The target is an amidase from Actinomycetes, possibly a single domain of it.

Target sequence: MTELFCNGGAMRGGSLHHNVSAHPFVGTVRTTPSYRFFSVRDEFPALVLDHKAGAAIEGELYDIPLDDIRTAFLPDEPPELELTVVALDDGRSVLGVGLRPGVLEAQPEELIDITYTGSWRRYRGLPTP

Starting minibinder: SKALNLDQEAVMSGNFDVADFMKKNHIKDKKELIDALKKYEKQTESFIAINKKDYGKDDPFVKFAEEFLKALREVIKKN

Backbone model:
């Protein structure tokens, strides 16, 4: 079992929640204030580590086996995202997803900086759990 | 809608680099610059209105977005 930070469609109310819903919900958490947050085509969000321009981003933490991350969670993640380590505001480092290097420069017309929102739930109006 | 690579910390701190923003977003002139910033302003206003209604005026996400909007409006005013 490891902890997985979900900040997009795998959160409660999101279209990909079924990939984590069988596993313990640990809680709503925040990253350190070091992440820029983007909307990709208004379909899914992306984290980019930036110690100067970042903010704290809301997400959900799940206790999930690594094998389920490999077989269930990751296959439904968009190709623009990669598995990475995310720093939480409580000092923990957990698994999550972030924007692949180079995507921001290669696909600027597909991204909107939504760091000011701090939350995909609030940006997209996902149902309150 | 048009994607914007906006350095929000630069906006908040008053250190917004107009030339860098225009280069990163393929903005060619002042008219396009103002149109892009005003579109961003409207999106931010809509976010605030919806979340103020749903979560209240004292919600931390609402308050942060309001601070950002204030700073963004100063950038627009200067350009």
């Amino acid at each position: 079992m490891t902890e997985l930070f979900c900040n997009g469609g795998a959160m409660r109310g999101g279209s990909l929640h079924h990939n984590v819903s069988a596993h313990p919900f640990v809680g709503t958490v925040r990253t350190t204030p070091s992440y820029r947050f983007f909307s990709v085509r208004d379909e899914f969000p992306a984290l980019v580590l930036d110690h100067k321009a970042g903010a704290a981003i809301e997400g959900e933490l799940y206790d999930i086996p690594l094998d389920d991350i490999r077989t269930a969670f990751l296959p439904d993640e968009p190709p623009e995202l990669e598995l990475t380590v995310v720093a939480l505001d409580d000092g923990r480092s957990v698994l999550g997803v972030g924007l692949r290097p180079g995507v921001l420069e290669a696909q600027p017309e597909e991204l909107i900086d939504i760091t000011y929102t701090g939350s995909w739930r609030r940006y997209r109006g996902l149902p309150t759990p | 809608s048009k994607a914007l690579n906006l350095d929000q910390e630069a906006v908040m701190s008053g250190n917004f680099d107009v030339a860098d923003f225009m280069k990163k977003n393929h903005i060619k002139d002042k008219k396009e610059l103002i149109d892009a910033l005003k579109k961003y302003e409207k999106q931010t206003e809509s976010f605030i209105a919806i979340n103020k209604k749903d979560y209240g005026k004292d919600d931390p996400f609402v308050k942060f977005a309001e601070e950002f909007l204030k700073a963004l409006r100063e950038v627009i005013k200067k350009n």

Every structure and binding outcome here is computed, and none comes from an experiment.

## Mutant 1

The binder's Glu9 goes to Gln and Phe47 to Ile. Glu9 grazes target Lys52, while Phe47 lies against target Tyr116, Thr117, Arg122 and Tyr123. Predicted affinity is lower, so the starting design remains the template, the best design so far and the basis for the next mutant.

Gln9 makes no steady contact, Ile47 keeps only Tyr116 and Tyr123, and binder Thr44 and Phe64 lose Tyr116. Removing the ring may loosen the packing, though neither mutation is isolated.

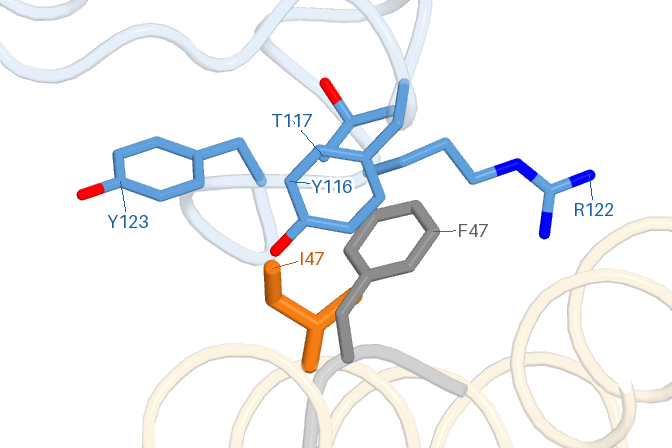
Phe47 to Ile, with the old side chain gray, the new one orange, and target Tyr116, Thr117, Arg122 and Tyr123 blue. The close-ups each come from a single predicted structure, whose polar contacts are dashed; the text follows the consensus of the predictions, so the two can differ.

## Mutant 2

In the binder's opening loop, Leu6 goes to Met and Asp7 to Lys. The Leu6 backbone hydrogen-bonds to target Arg36, and Asp7 brushes target Arg36 and Ala53. The pair is expected to hurt badly. No reliable pose emerges; repulsion between Lys7 and Arg36 is one possible cause.

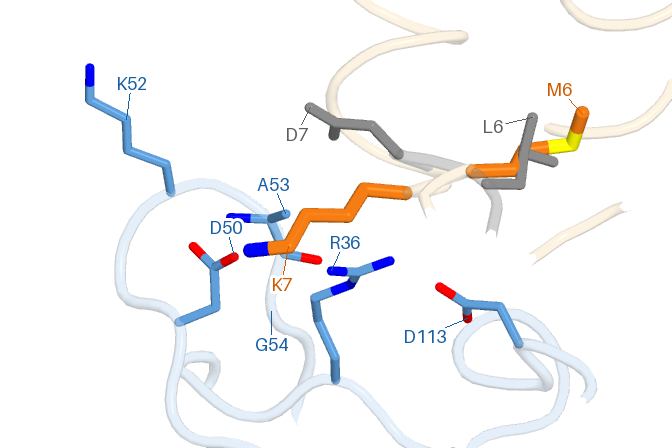
Leu6 to Met and Asp7 to Lys, overlaid on the template's pose near target Arg36 and Ala53.

## Mutant 3

Helix 3 of the binder takes Gln43 to Ala and Asn51 to His. Gln43 skims target Ile112 and Tyr116, and Asn51 rests on target Arg122. Predicted affinity is far lower. The binder's placement becomes uncertain, leaving no contacts to explain the loss.

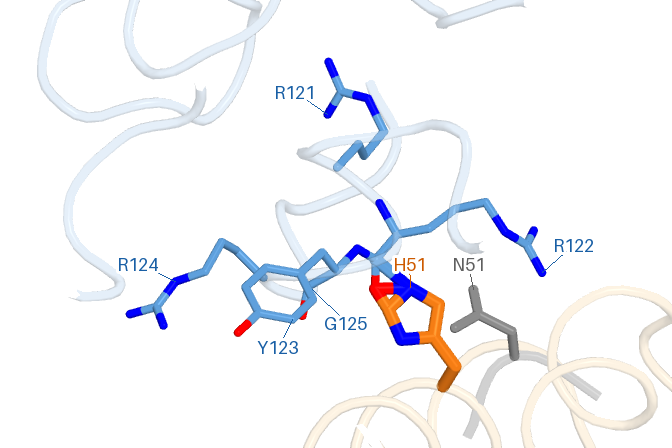
Asn51 to His beside target Arg122 and Tyr123.

## Mutant 4

Leu6 to Glu is paired with Phe47 to Asn. The leucine's backbone bonds to target Arg36, and the ring covers the patch around target Tyr116 and Arg122. Together they are predicted to destabilize the complex severely. There is no dependable pose, but replacing hydrophobic side chains with polar ones plausibly costs packing.

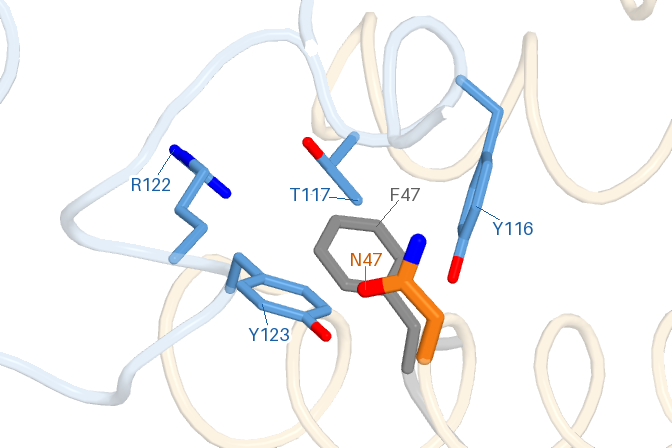
Phe47 to Asn, overlaid on the template's pose by target Tyr116 and Arg122.

## Mutant 5

Binder Glu9, in slight contact with target Lys52, goes to Ile. This is expected to hurt. Ile9 does pack against target Ala53 and Gly54, so the contacts alone do not explain the decline.

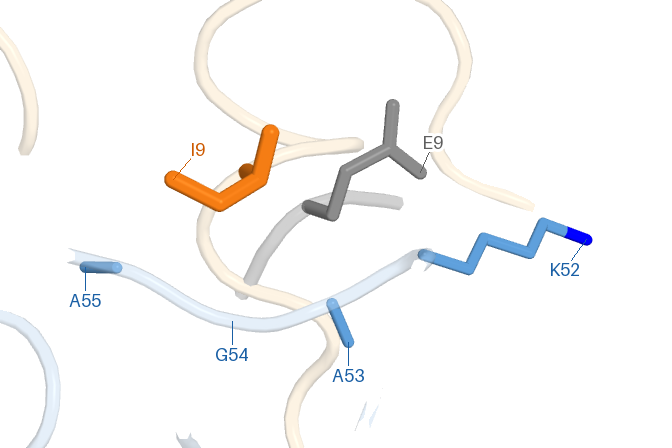
Glu9 to Ile near target Lys52, Ala53 and Gly54.

## Mutant 6

Asn5 to His replaces a binder residue that hydrogen-bonds to target Arg36. Predicted affinity drops. The model cannot place this mutant reliably; perhaps the bulkier ring fails to reproduce the amide's bonding geometry.

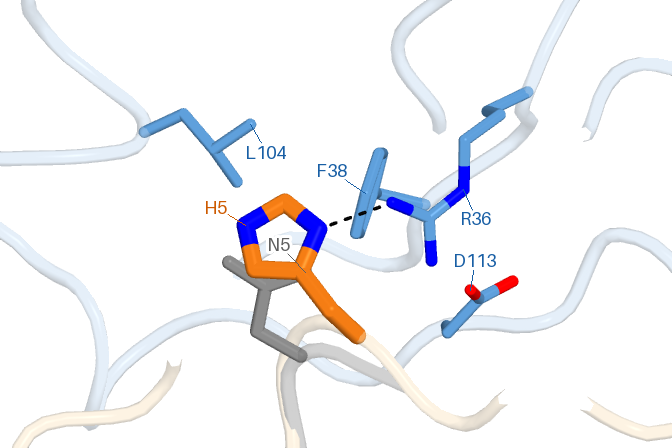
Asn5 to His near target Arg36, Phe38, Leu104 and Asp113.

## Mutant 7

Thr44, which packs against target Tyr116 from binder helix 3, goes to Val. Predicted affinity is higher, and this mutant becomes the template. Val44 keeps the same contact. Exchanging a hydroxyl for a methyl preserves the branched shape and probably gives the aromatic ring a more hydrophobic neighbor.

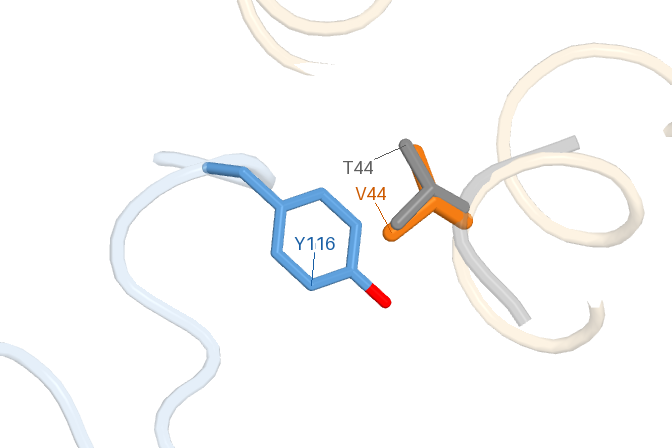
Thr44 to Val against target Tyr116.

## Mutant 8

The binder takes Asn5 to Ser and Asp59 to Lys. Asn5 bonds to target Arg36 and touches target Leu104, while Asp59 forms a salt bridge with target Arg122. A large loss of affinity is predicted, with no trustworthy pose. Lysine would likely repel Arg122, though the shorter serine may also contribute.

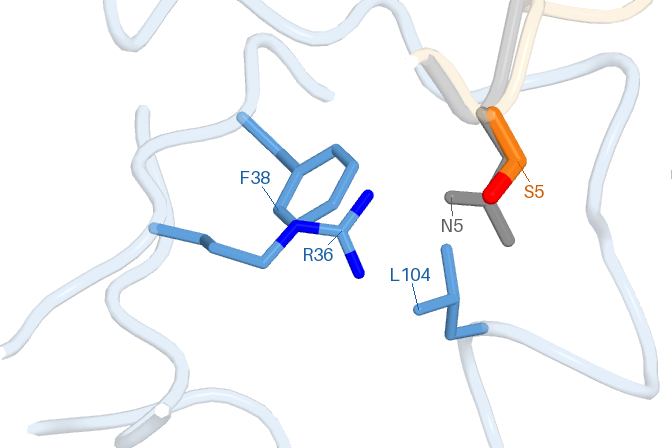
Asn5 to Ser, overlaid on the template's pose near target Arg36, Phe38 and Leu104.

## Mutant 9

Binder Leu6, now only grazing target Arg36 and Asp113, goes to Asp. The mutation is predicted to destabilize the complex. Asp6 finds no steady partner and the binder shifts, gaining contacts elsewhere but losing Ala3 packing and the bond from Asn5 to target Arg36. Leucine may help position the loop.

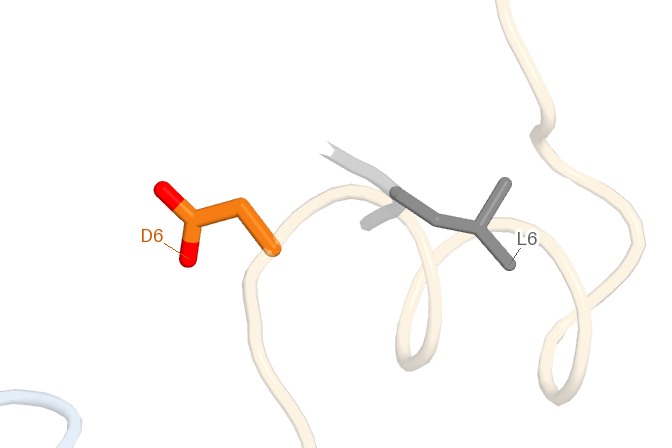
Leu6 to Asp, with the template overlaid on the new pose and no target residue close enough to draw.

## Mutant 10

In binder helix 4, Phe64 to Leu removes a ring that leans on target Tyr116. Computed affinity is lower. Leu64 has no lasting target contact, suggesting that it is too small to reach in this setting.

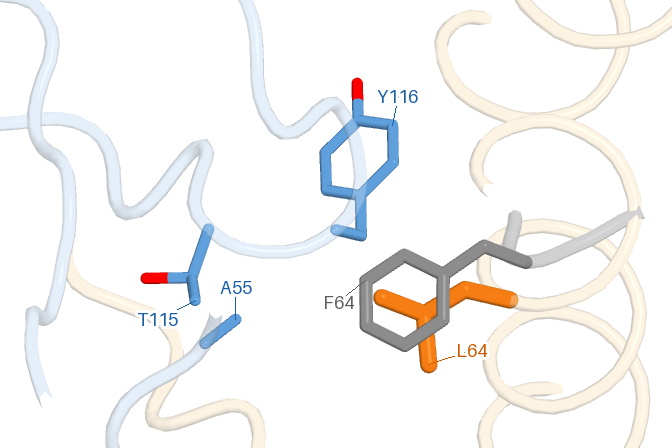
Phe64 to Leu near target Ala55, Thr115 and Tyr116.

## Mutant 11

Binder Phe61, spread over target Glu58, Gly118, Ser119 and Arg122, goes to Asp. The change is expected to hurt. Asp61 forms salt bridges with target Arg30 and Arg122, but these apparently cannot repay the loss of broad ring packing.

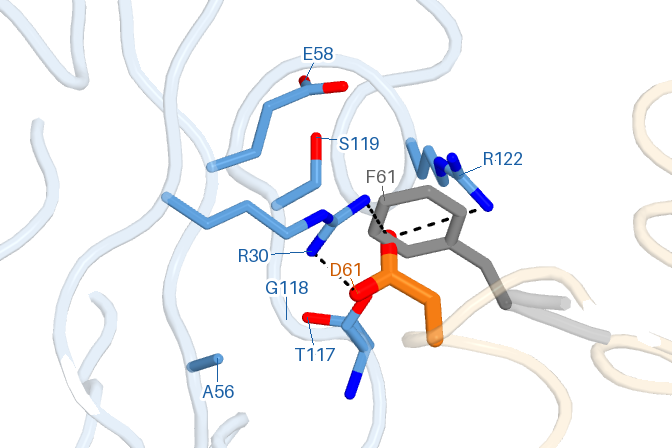
Phe61 to Asp among target Arg30, Glu58, Ser119 and Arg122.

## Mutant 12

Tyr40 to Trp alters a binder residue that touches target Tyr116 and hydrogen-bonds to the target's Asp113 backbone. Predicted affinity falls. Trp40 packs against both without that bond, and binder Asn51 loses its bond to the target's Arg122 backbone. Added bulk seems a poor trade for these polar contacts.

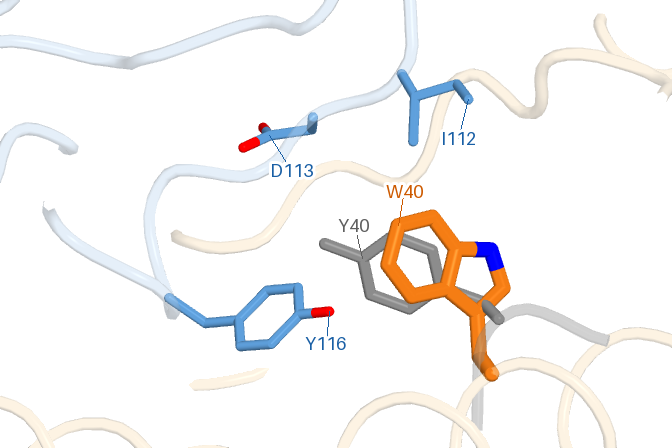
Tyr40 to Trp beside target Ile112, Asp113 and Tyr116.

## Mutant 13

Gln8 to Tyr is combined with Phe64 to Leu. Both old binder residues contact target Tyr116; Gln8 also bonds to its backbone and touches target Thr115. The pair is predicted to stabilize the complex, and both mutations enter the template.

Tyr8 covers target Gly54, Thr115 and Tyr116, and its backbone bonds to target Asp113. Leu64 now reaches target Ala55 and Tyr116, and binder Asp7 forms a salt bridge with target Arg36 as Asn5 lets go of it. Since Leu64 alone is unfavorable, Tyr8 probably drives the gain through wider packing.

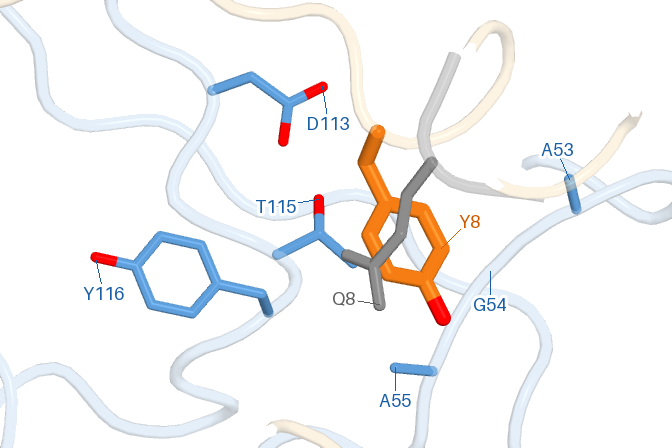
Gln8 to Tyr by target Gly54, Asp113, Thr115 and Tyr116.

## Mutant 14

Binder Asn5, which here only skims target Pro108 and Leu111 through Asp113, goes to Leu. Predicted affinity is essentially unchanged, and the template stays. Leu5 meets Pro108, and binder Glu9 settles on target Lys52. With Asn5 making no hydrogen bond in this template, there may be little to lose.

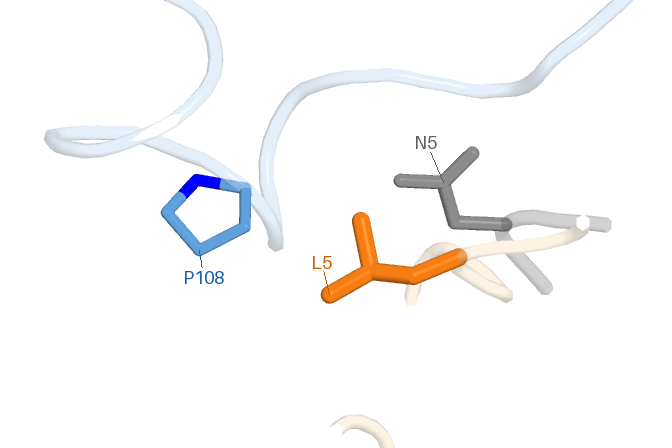
Asn5 to Leu near target Pro108, with the template overlaid on the new pose.

## Mutant 15

Binder Asp59, the salt-bridge partner of target Arg122, goes to Phe. This is expected to hurt greatly, and no convincing pose is found. Together with mutant 8, it suggests that a negative charge matters here.

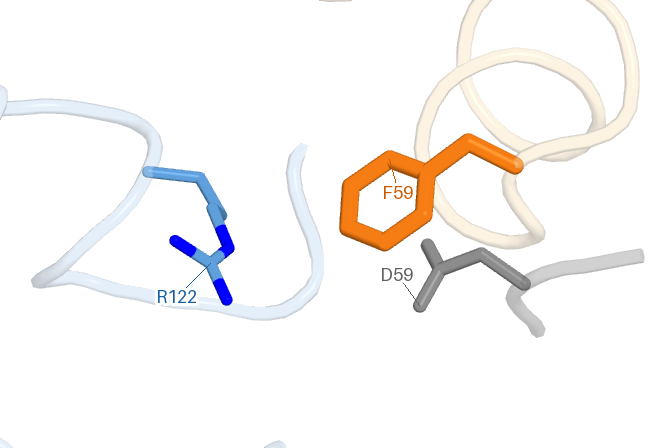
Asp59 to Phe beside target Arg122.

## Mutant 16

Tyr8 to Glu replaces the binder ring lying on target Gly54, Thr115 and Tyr116. Modelled affinity is much lower. Glu8 retains the backbone bond to target Asp113 and much of the packing, but loses Gly54 and brings its negative charge close to Asp113. Repulsion probably compounds the loss of the ring.

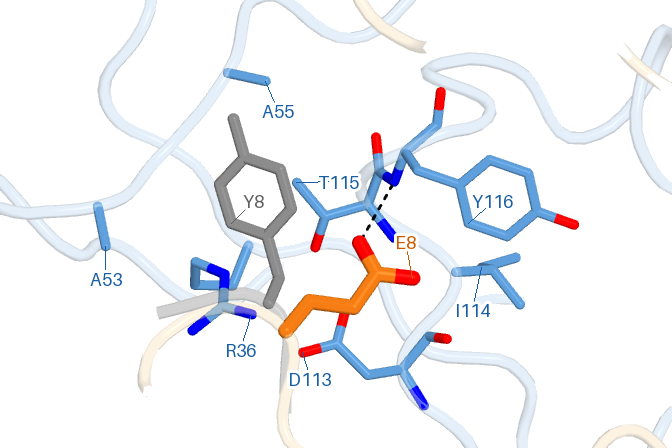
Tyr8 to Glu near target Asp113, Thr115 and Tyr116.

## Mutant 17

Phe68, another binder contact for target Tyr116, goes to Glu. Strong destabilization is predicted. Glu68 still touches Tyr116, but binder Asp7 loses its salt bridge, Tyr8 its backbone bond and Asn51 its packing on target Arg122. A charge in this hydrophobic cluster likely unsettles the wider interface.

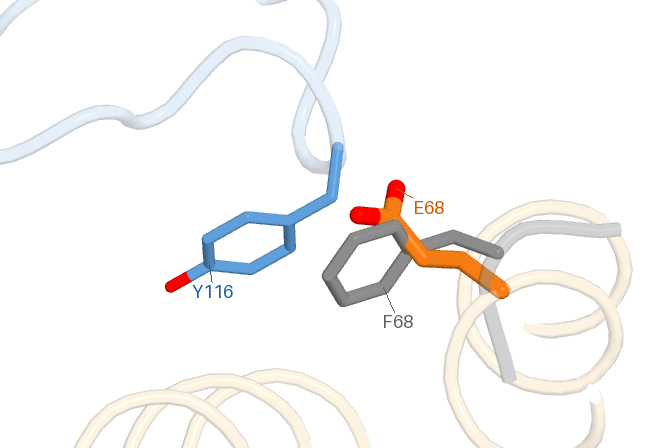
Phe68 to Glu against target Tyr116.

## Mutant 18

Binder Tyr55, which rests on target Arg122 and hydrogen-bonds to target Thr128, goes to Phe. The mutation is expected to help and joins the template. Phe55 stays on Arg122 without the Thr128 bond, and binder Asn51 loses its packing there. The hydroxyl appears dispensable, but the contacts do not account for the gain.

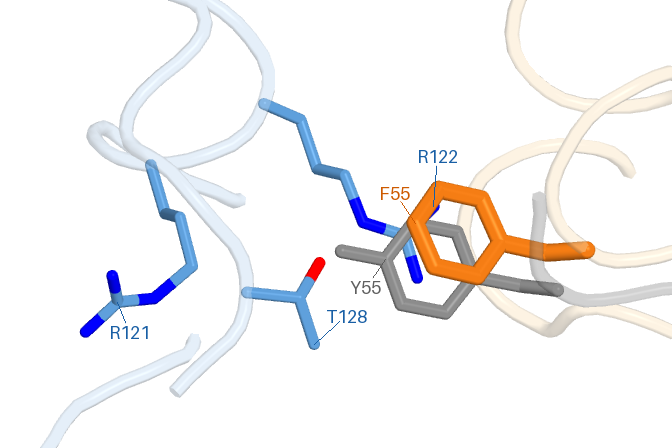
Tyr55 to Phe near target Arg121, Arg122 and Thr128.

## Mutant 19

Binder Asn5 goes to Ile. In this template it bonds to the backbone of target Leu111 and Asp113 and touches target Ile112. Predicted affinity is lower. Ile5 moves onto target Leu104 and Pro108, while the binder's Asp7 salt bridge and Tyr8 backbone bond disappear despite new contacts elsewhere. Asparagine seems to matter when its hydrogen bonds anchor the loop.

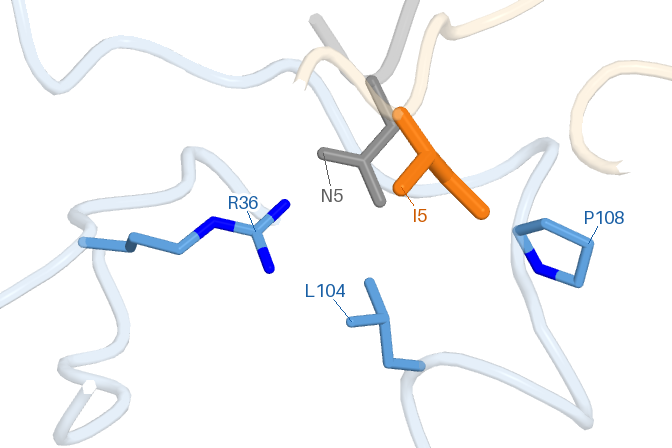
Asn5 to Ile near target Arg36, Leu104 and Pro108, with the template overlaid on the new pose.

## The resulting design

Mutant 18 is the best overall, with far higher predicted affinity than the start and a confidently modelled interface. It carries Gln8 to Tyr, Thr44 to Val, Tyr55 to Phe and Phe64 to Leu.

Final sequence: SKALNLDYEAVMSGNFDVADFMKKNHIKDKKELIDALKKYEKQVESFIAINKKDFGKDDPFVKLAEEFLKALREVIKKN

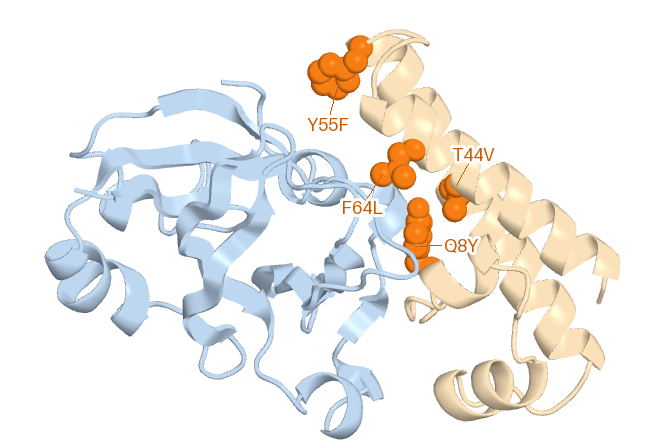
The final complex, with the target pale blue, the binder pale orange and the mutated side chains as orange spheres.

## What this target wants

The predictions favor a hydrophobic cradle for target Tyr116, built from binder rings at 8, 47 and 68 and valine at 44. Leucine at 64 is favored only alongside Tyr8. Around target Arg122, they favor phenylalanines at binder positions 47, 55 and 61, a hydrogen bond from Asn51 and a salt bridge from Asp59. In the binder's opening loop, they favor keeping Leu6, with Asn5 bonding to the target backbone and Asp7 pairing with target Arg36.

They disfavor acidic residues at binder positions 6, 8, 61 and 68, loss of the acid at 59, and tryptophan at 40. New contacts alone are a poor guide: even added salt bridges can accompany lower predicted affinity when they cost a well-packed ring.